# Antibody variants against a small heat shock protein domain

The target is a bacterial SHSP domain-containing protein: MEEQVRRGFDALLEAHKTSASFRPAADLYETTQGLVLRLELAGMAPGDVSLTLTGRELVVRGRRRPPPPEGIRRFVHLEMAFGMFERSFSLPIPIDPQGVEACYLDGILEVHLPRKTPQTRTIPVNASPAGE

The starting binder is an antibody Fv: VH: EVQLVQSGAEVKKPGSSVKVSCKASGGTSSYVLFSWVRQAPGQGLEWMGGITSYNGATNYAQKFQGRVTITADESTSTAYMELSSLRSEDTAVYYCARLDLLKDSGPSWGQGTLVTVSS VL: NFMLTQPHSVSESPGKTVTISCTRSSGSIENAGAYWYQQRPGSAPTTVIYRSTKRPSGVPDRFSGSIDSSSNSASLTISGLKTEDEADYYCQSYEVITSIRVFGGGTKLTVL

The predicted pose of the binder on its target:
């Protein structure tokens, strides 16, 4: 009896996931120091999110879990998207990956992406110049 | 150029709490990350946690989760670190550090606050 | 959730060059970067390198930082050593999303 109800609930959740893909809203804007990305990721822990920066492409991945089924008798209204997401952003300026700072509060992930500056060459005192 | 001034040294008994302040002057009060770092006598630097001042987002090292509370008052440019259930091994110098998220610069450091926990 | 490993101590003569290594146990140090702090005895730390290679205003250009992705390490190089460079040096890195920071164990630099 309870196992049949659980199977029906699982099937309903799966149908919802198929019809309501998880694509979090995002803003990307430029500041004097670089770029800021803000993502609406309510109900997620920071550890469930990953960033990958490759050249001028930023990819954000994560997963939002549905409510646990224990104790749910029926859904009266079901609109929230769950499951895996991936958002890709073409960055309009080069970013220094070594200055990226993120914070998460109140369901918003905010990522600060500092502008890449030209690299200064360093010639160690004891090193021979190339082409000796 | 930002100056960080911390509250004075404290002597505490085991089981009590301490709250250390860190006031920034000469810089902006928003879009900054404050970190708290401690150093036990003869030991290295240990990160405790931090706060992003404009929105209050906090992160804590797992070792201190549940005992440390970091807050900030943006109107006074001051960060606070409160450590509860003090033990003798919490005797250390506690430093604040400030990173400006809108500048291409490194962190600034406070002068440190000695907290001594003894019975 | 990672460790940063530094040599316990290094020594070198005035005018020479020293390099202090910092190896990250997991996660890419190139993707997060490294920070270097100088601490003289009885004093607060000061930042000498941020974002792996950059010097704050007022830090002499004889201090430089680098990343070696193949060994997953950062290095602090101090050329033209002066007796005032004698200090403890700490590296730091972090996990970008969680904002968790980790220090290396520190390296005592002795200038003979």
């Amino acid at each position: 009896m309870e196992e049949q109800v659980r199977r029906g609930f699982d099937a309903l959740l799966e149908a919802h996931k198929t019809s309501a893909s998880f694509r979090p809203a995002a803003d990307l804007y430029e500041t004097t120091q670089g770029l800021v990305l803000r993502l609406e990721l309510a109900g997620m822990a920071p550890g469930d999110v990953s960033l990958t920066l490759t050249g001028r492409e930023l990819v954000v991945r994560g997963r939002r879990r549905p409510p646990p089924p224990e104790g749910i008798r029926r859904f009266v209204h079901l609109e929230m998207a769950f499951g895996m997401f991936e958002r890709s952003f073409s960055l309009p300026i080069p970013i220094d990956p070594q200055g990226v700072e993120a914070c998460y509060l109140d369901g918003i992930l905010e990522v600060h992406l500092p502008r890449k500056t030209p690299q200064t060459r360093t010639i160690p005192v004891n090193a021979s110049p190339a082409g000796e | 150029e930002v100056q960080l001034v911390q509250s004075g040294a404290e002597v505490k008994k085991p089981g009590s709490s301490v709250k250390v302040s860190c006031k920034a002057s000469g810089g902006t009060s928003s879009y900054v990350l404050f970190s708290w770092v401690r150093q036990a006598p003869g030991q290295g630097l240990e990160w405790m946690g931090g706060i992003t001042s404009y929105n209050g987002a906090t992160n804590y090292a797992q070792k201190f989760q549940g005992r440390v509370t970091i807050t900030a008052d943006e109107s006074t440019s001051t960060a606070y670190m409160e450590l509860s259930s003090l033990r003798s091994e919490d005797t250390a110098v506690y430093y604040c550090a400030r990173l400006d998220l809108l500048k291409d610069s490194g962190p600034s450091w406070g002068q440190g606050t000695l907290v001594t926990v003894s019975s | 959730n990672f460790m940063l490993t530094q040599p316990h101590s290094v020594s070198e003569s005035p005018g020479k060059t020293v390099t202090i290594s910092c190896t990250r146990s997991s996660g890419s140090i190139e993707n997060a970067g490294a920070y270097w702090y100088q601490q003289r005895p009885g004093s607060a730390p000061t930042t000498v390198i941020y974002r792996s290679t950059k010097r704050p205003s007022g830090v002499p250009d004889r201090f430089s930082g680098s990343i070696d992705s193949s060994s997953n390490s950062a290095s602090l190089t101090i050329s033209g050593l002066k007796t005032e460079d004698e200090a403890d040096y700490y590296c730091q890195s972090y996990e970008v999303i969680t904002s968790i920071r980790v220090f290396g164990g520190g390296t005592k630099l002795t200038v003979l």

The site centers on a target loop and strand running from Asp96 to Leu105, along with Glu110, His112 and Pro114 and a nonpolar patch of Pro46, Val49 and Leu51. Antibody residues carry H: for the heavy chain or L: for the light chain, and target residues have no prefix. Numbering is sequential along each chain.

All structures and outcomes here are computed predictions, and none has been tested in the laboratory. Each step is compared with the reference, the best design up to that point.

## 1. What does L:Glu30→Gln do in CDR-L1?

Predicted affinity falls sharply, and the start remains the reference. The glutamate hydrogen-bonds to Gln98 through its backbone, whereas the variant cannot be placed reliably on the target. Glutamine could make the same bond, so that contact does not explain the loss.

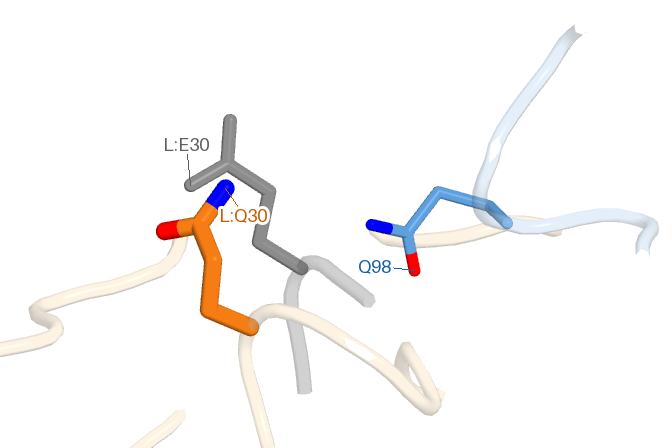
L:Glu30→Gln beside Gln98, with the old side chain in gray, the new one in orange and target residues in blue. In every panel, a dashed line is a polar contact in that particular model; the text counts only contacts that most of the models share.

## 2. How does H:Asn55→Tyr/L:Tyr94→Val fare?

It scores far below the reference and is dropped. H:Asn55 in CDR-H2 rests against Leu105, while L:Tyr94 in CDR-L3 lies against Glu101 and hydrogen-bonds to the Val100 backbone. The variant has no dependable binding geometry, and either mutation could be responsible.

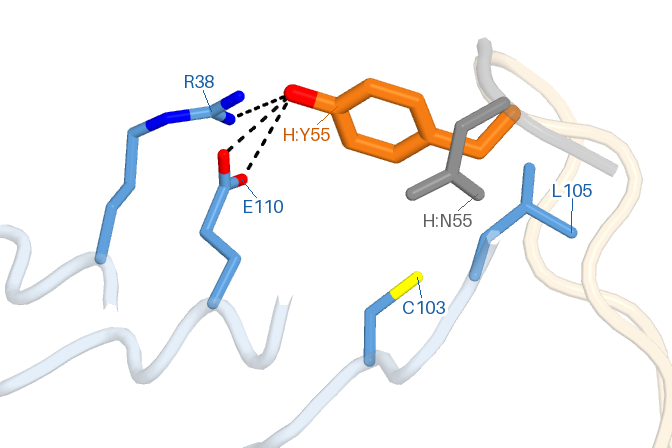
H:Asn55→Tyr with Arg38, Cys103, Leu105 and Glu110.

## 3. What follows from H:Tyr54→His in CDR-H2?

Predicted affinity rises greatly, making this the new reference. Histidine keeps the hydrogen bond that tyrosine makes to Glu110. Elsewhere, H:Thr52 now meets Cys103, H:Leu101 meets H's target partner His112, and L:Ser52 settles against Gln98. The smaller ring may satisfy the carboxylate while letting the surrounding loops fit more closely.

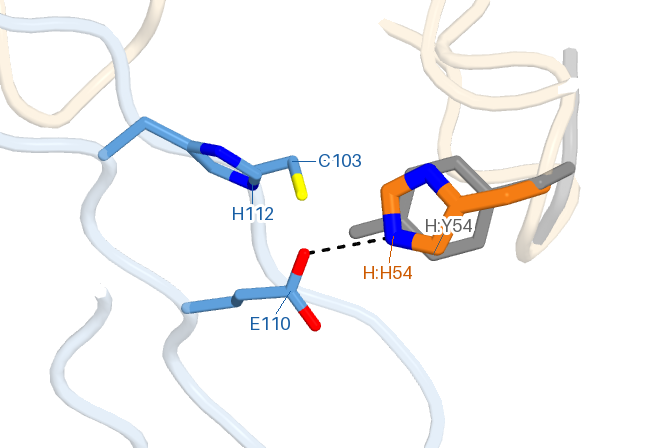
H:Tyr54→His with Cys103, Glu110 and His112.

## 4. What happens with L:Arg51→Thr in CDR-L2?

The predicted effect is strongly negative, so arginine stays. Its long side chain lies across Gln98, Gly99 and Pro114. Threonine is probably too short to span them, and no trustworthy complex emerges.

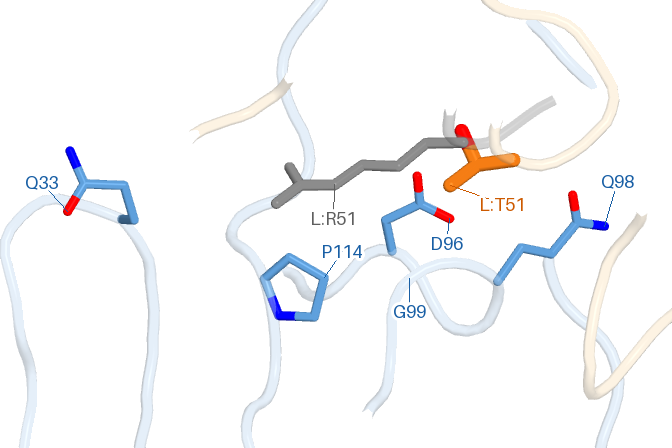
L:Arg51→Thr with Asp96, Gln98, Gly99 and Pro114.

## 5. What is the effect of H:Leu99→Tyr in CDR-H3?

It is computed to be unfavorable and is not kept. Leucine sits against Glu101, which tyrosine only grazes. L:Arg51 gains a salt bridge to Asp96, but L:Tyr94 loses a hydrogen bond to the Gln98 backbone. The larger ring may fit this space less well.

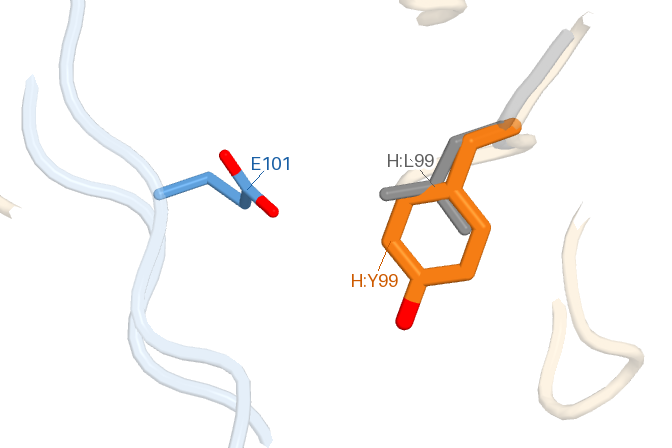
H:Leu99→Tyr beside Glu101.

## 6. How does L:Ser52→Gln/L:Thr98→Val compare?

The pair scores below the reference and is set aside. In CDR-L2, glutamine still touches Gln98 but lacks serine's hydrogen bond. In CDR-L3, valine contacts Pro46 as threonine does. H:Tyr31 gains contacts, while the backbone bonds from H:Leu102 to Gln33 and L:Glu30 to Gln98 disappear. The lost hydrogen bonds plausibly outweigh the gains.

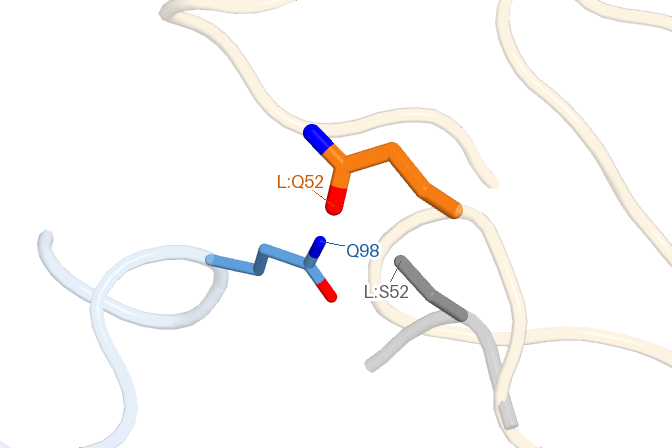
L:Ser52→Gln beside Gln98.

## 7. What comes of H:Asn55→Tyr/L:Glu30→Ala/L:Gly33→Leu?

Predicted affinity falls steeply, leaving the reference unchanged. There, H:Asn55 only brushes Cys103, Leu105 and Glu110, and L:Gly33 in CDR-L1 skirts Gln98, the partner of L:Glu30. Added bulk could crowd either spot, but the variant's placement is too uncertain to tell.

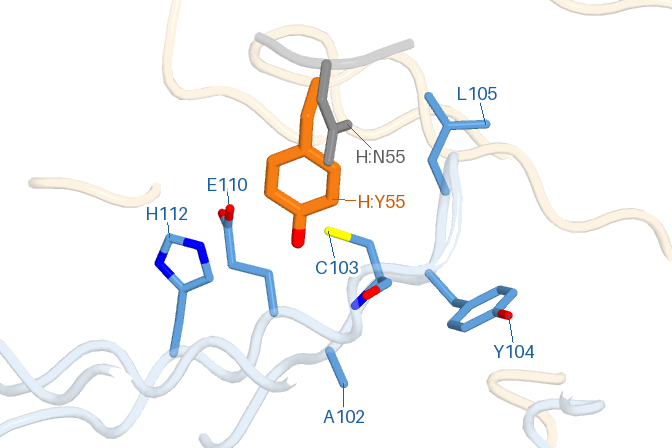
H:Asn55→Tyr, overlaid on the reference pose, with Cys103, Leu105 and Glu110.

## 8. What does H:Asp104→Thr/L:Glu30→Val do?

This pair is computed to be highly unfavorable and is discarded. H:Asp104 in CDR-H3 makes only marginal contact with Gln33 and Thr117, and the variant finds no reliable position. Step 1 makes the loss of L:Glu30 a suspect, though the mutations are not separated here.

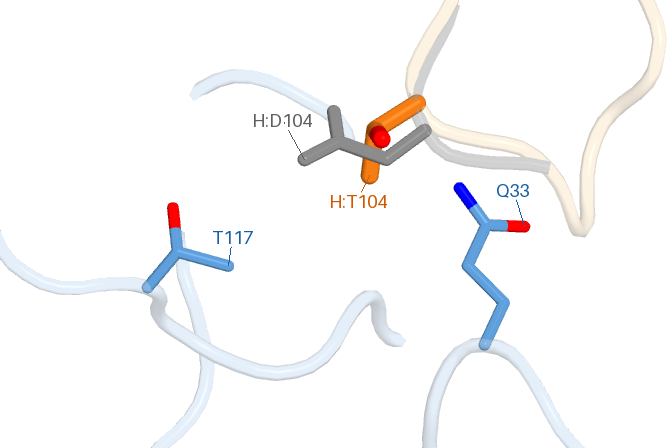
H:Asp104→Thr, overlaid on the reference pose, with Gln33 and Thr117.

## 9. How does L:Gly33→Ala/L:Ala34→Val fare in CDR-L1?

The predicted effect is positive, and both mutations join the reference. L:Ala33 presses against Gln98 where glycine hardly reaches, while position 34 stays in light contact. The binder shifts, so that H:Tyr31 gains Tyr29 and Val36 and H:Leu102 gains His112, while hydrogen bonds to Gln33 and Thr117 are lost. The benefit may come from local filling or from the shift.

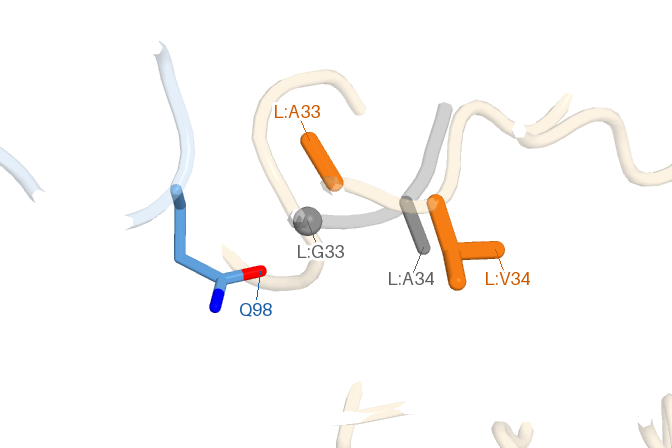
L:Gly33→Ala/L:Ala34→Val beside Gln98.

## 10. What happens with H:Tyr31→Arg/L:Asn31→Thr/L:Tyr94→Val?

The variant scores above the reference and replaces it. In CDR-H1, tyrosine hydrogen-bonds to Tyr29 and lies against Val36 and His112. Arginine keeps the Val36 contact, hydrogen-bonds to His112 and forms a salt bridge with Glu110.

Neither new light-chain residue holds a steady contact, so L:Asn31's faint touch on Pro97 goes, as do L:Tyr94's bonds to the target backbone and its packing with Glu101. Arginine's charge pairing is a plausible source of the gain, but it is not tested alone.

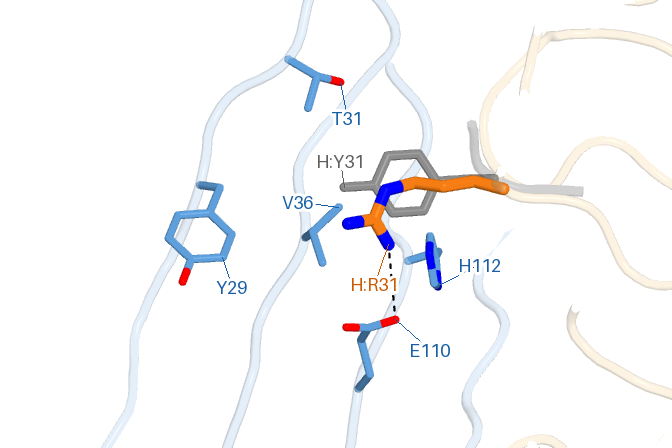
H:Tyr31→Arg with Tyr29, Val36, Glu110 and His112.

## 11. What is the effect of H:Leu102→Val/L:Glu30→Thr/L:Thr31→His?

Predicted affinity falls, and the reference stands. Leucine in CDR-H3 reaches Gln33, His112, Leu113 and Pro114, while the shorter valine reaches only Gln33. L:Thr30 retains the backbone bond to Gln98, and L:His31 makes no lasting contact. Reduced packing may contribute, as may lost hydrogen bonds from H:Arg31 to His112 and L:Lys54 to Thr117.

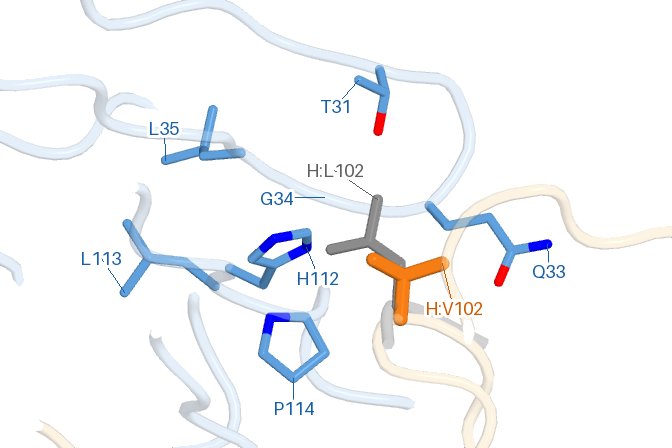
H:Leu102→Val with Gln33, His112, Leu113 and Pro114.

## 12. What does L:Thr31→Asp/L:Ala33→Pro do in CDR-L1?

It scores far below the reference and is not carried forward. Aspartate comes just within reach of Gln98, and proline packs against it, where alanine's contact is by now slight. However, H:Leu102 loses His112 and Pro114, and H:Arg31 loses its hydrogen bond to His112. Proline's rigid ring may alter how the whole antibody sits.

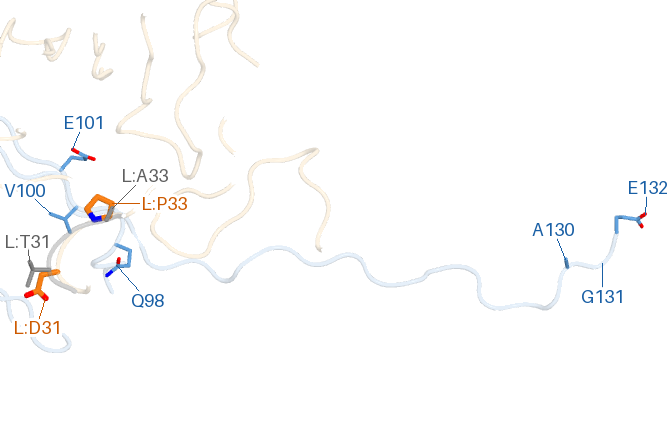
L:Thr31→Asp/L:Ala33→Pro with Gln98, Val100 and Glu101.

## 13. How does H:Leu101→Lys/L:Arg101→Lys compare?

The predicted effect is large and negative, so neither mutation stays. Leucine in CDR-H3 fits against Glu101 and His112, which its replacement only skims. The CDR-L3 lysine preserves arginine's salt bridge to Glu101. New hydrogen bonds to the Ala102 backbone apparently fail to offset lost packing, including at Cys103, Pro114 and Gln33.

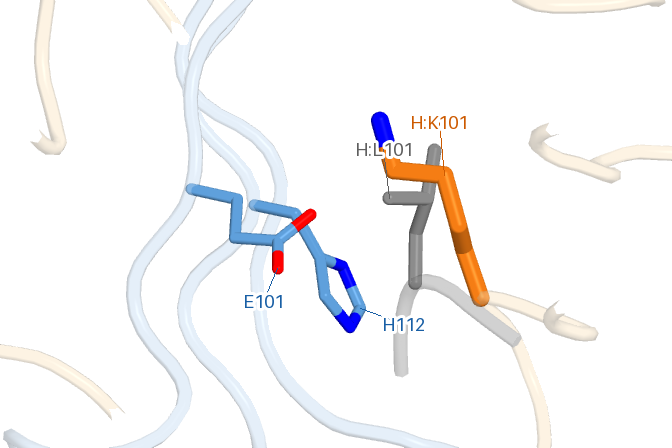
H:Leu101→Lys with Glu101 and His112.

## 14. What comes of H:Ala57→Glu/H:Asp104→Asn/L:Ser28→Arg?

The combination is computed to be very unfavorable, and the reference holds. H:Ala57 in CDR-H2 nestles against Cys103 and Leu105, H:Asp104 now hydrogen-bonds to Thr117, and L:Ser28 in CDR-L1 has no regular partner. Glutamate may suit alanine's nonpolar neighbors poorly, but without a dependable model of the variant this remains a guess.

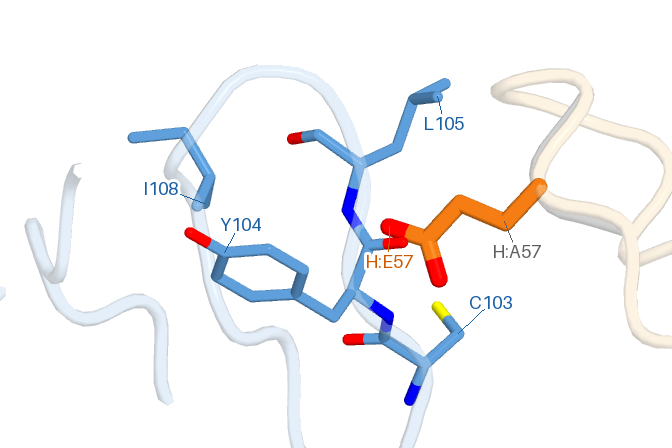
H:Ala57→Glu, overlaid on the reference pose, with Cys103, Tyr104, Leu105 and Ile108.

## 15. What happens with H:Ser30→Arg/H:Arg31→Tyr/L:Thr31→Asp?

Predicted affinity falls, so the reference is retained. H:Tyr31 leans on His112 but lacks arginine's hydrogen bond there, its Glu110 salt bridge and its Val36 contact. H:Arg30, like serine, finds no steady partner, suggesting that the charge needs the right position. L:Asp31 grazes Pro97 and Gln98, and H:Leu102 loses packing, so the cause may be shared.

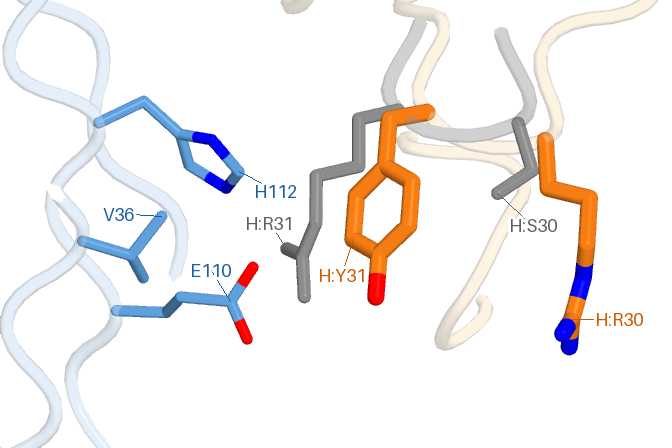
H:Ser30→Arg/H:Arg31→Tyr with Val36, Glu110 and His112.

## Which design ranks highest?

The design from step 10 scores far above the start and has a confidently modelled interface. It carries H:Tyr31→Arg/H:Tyr54→His/L:Asn31→Thr/L:Gly33→Ala/L:Ala34→Val/L:Tyr94→Val.

Its sequence is: VH: EVQLVQSGAEVKKPGSSVKVSCKASGGTSSRVLFSWVRQAPGQGLEWMGGITSHNGATNYAQKFQGRVTITADESTSTAYMELSSLRSEDTAVYYCARLDLLKDSGPSWGQGTLVTVSS VL: NFMLTQPHSVSESPGKTVTISCTRSSGSIETAAVYWYQQRPGSAPTTVIYRSTKRPSGVPDRFSGSIDSSSNSASLTISGLKTEDEADYYCQSVEVITSIRVFGGGTKLTVL

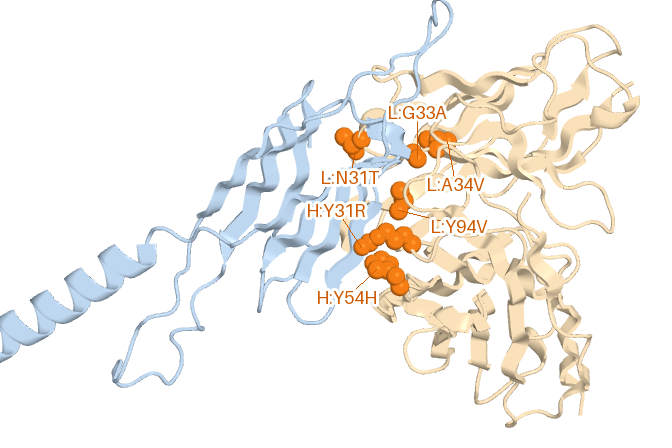
The final complex, with the target in pale blue, the binder in pale orange and side chains that differ from the start as orange spheres.

## What does this target want from a binder?

The predictions favor hydrogen-bond donors and positive charges facing the target's acidic residues: H:His54 and H:Arg31 at Glu110, L:Arg101 at Glu101, and L:Arg51 and L:Lys54 at Asp96. Of the gains, only that from H:His54 is isolated.

They also favor aliphatic side chains of fitting size. Leucines suit heavy positions 99, 101 and 102, the latter two covering His112. The small H:Ala57 meets Cys103 and Leu105, while L:Val96 and L:Ile97, neither of them varied, cover Val100 and the Pro46 patch. Around Gln98, the preferred set is L:Glu30, a long L:Arg51, a small polar L:Ser52, and L:Ala33 paired with L:Val34.

The clearest things to avoid are glutamine at light position 30, threonine at light position 51 and tyrosine at heavy position 99. With less certainty, since they come in combinations, the predictions also disfavor tyrosine at heavy 55, charge at heavy 57 or 101, a shorter side chain at heavy 102, and leucine or proline at light 33.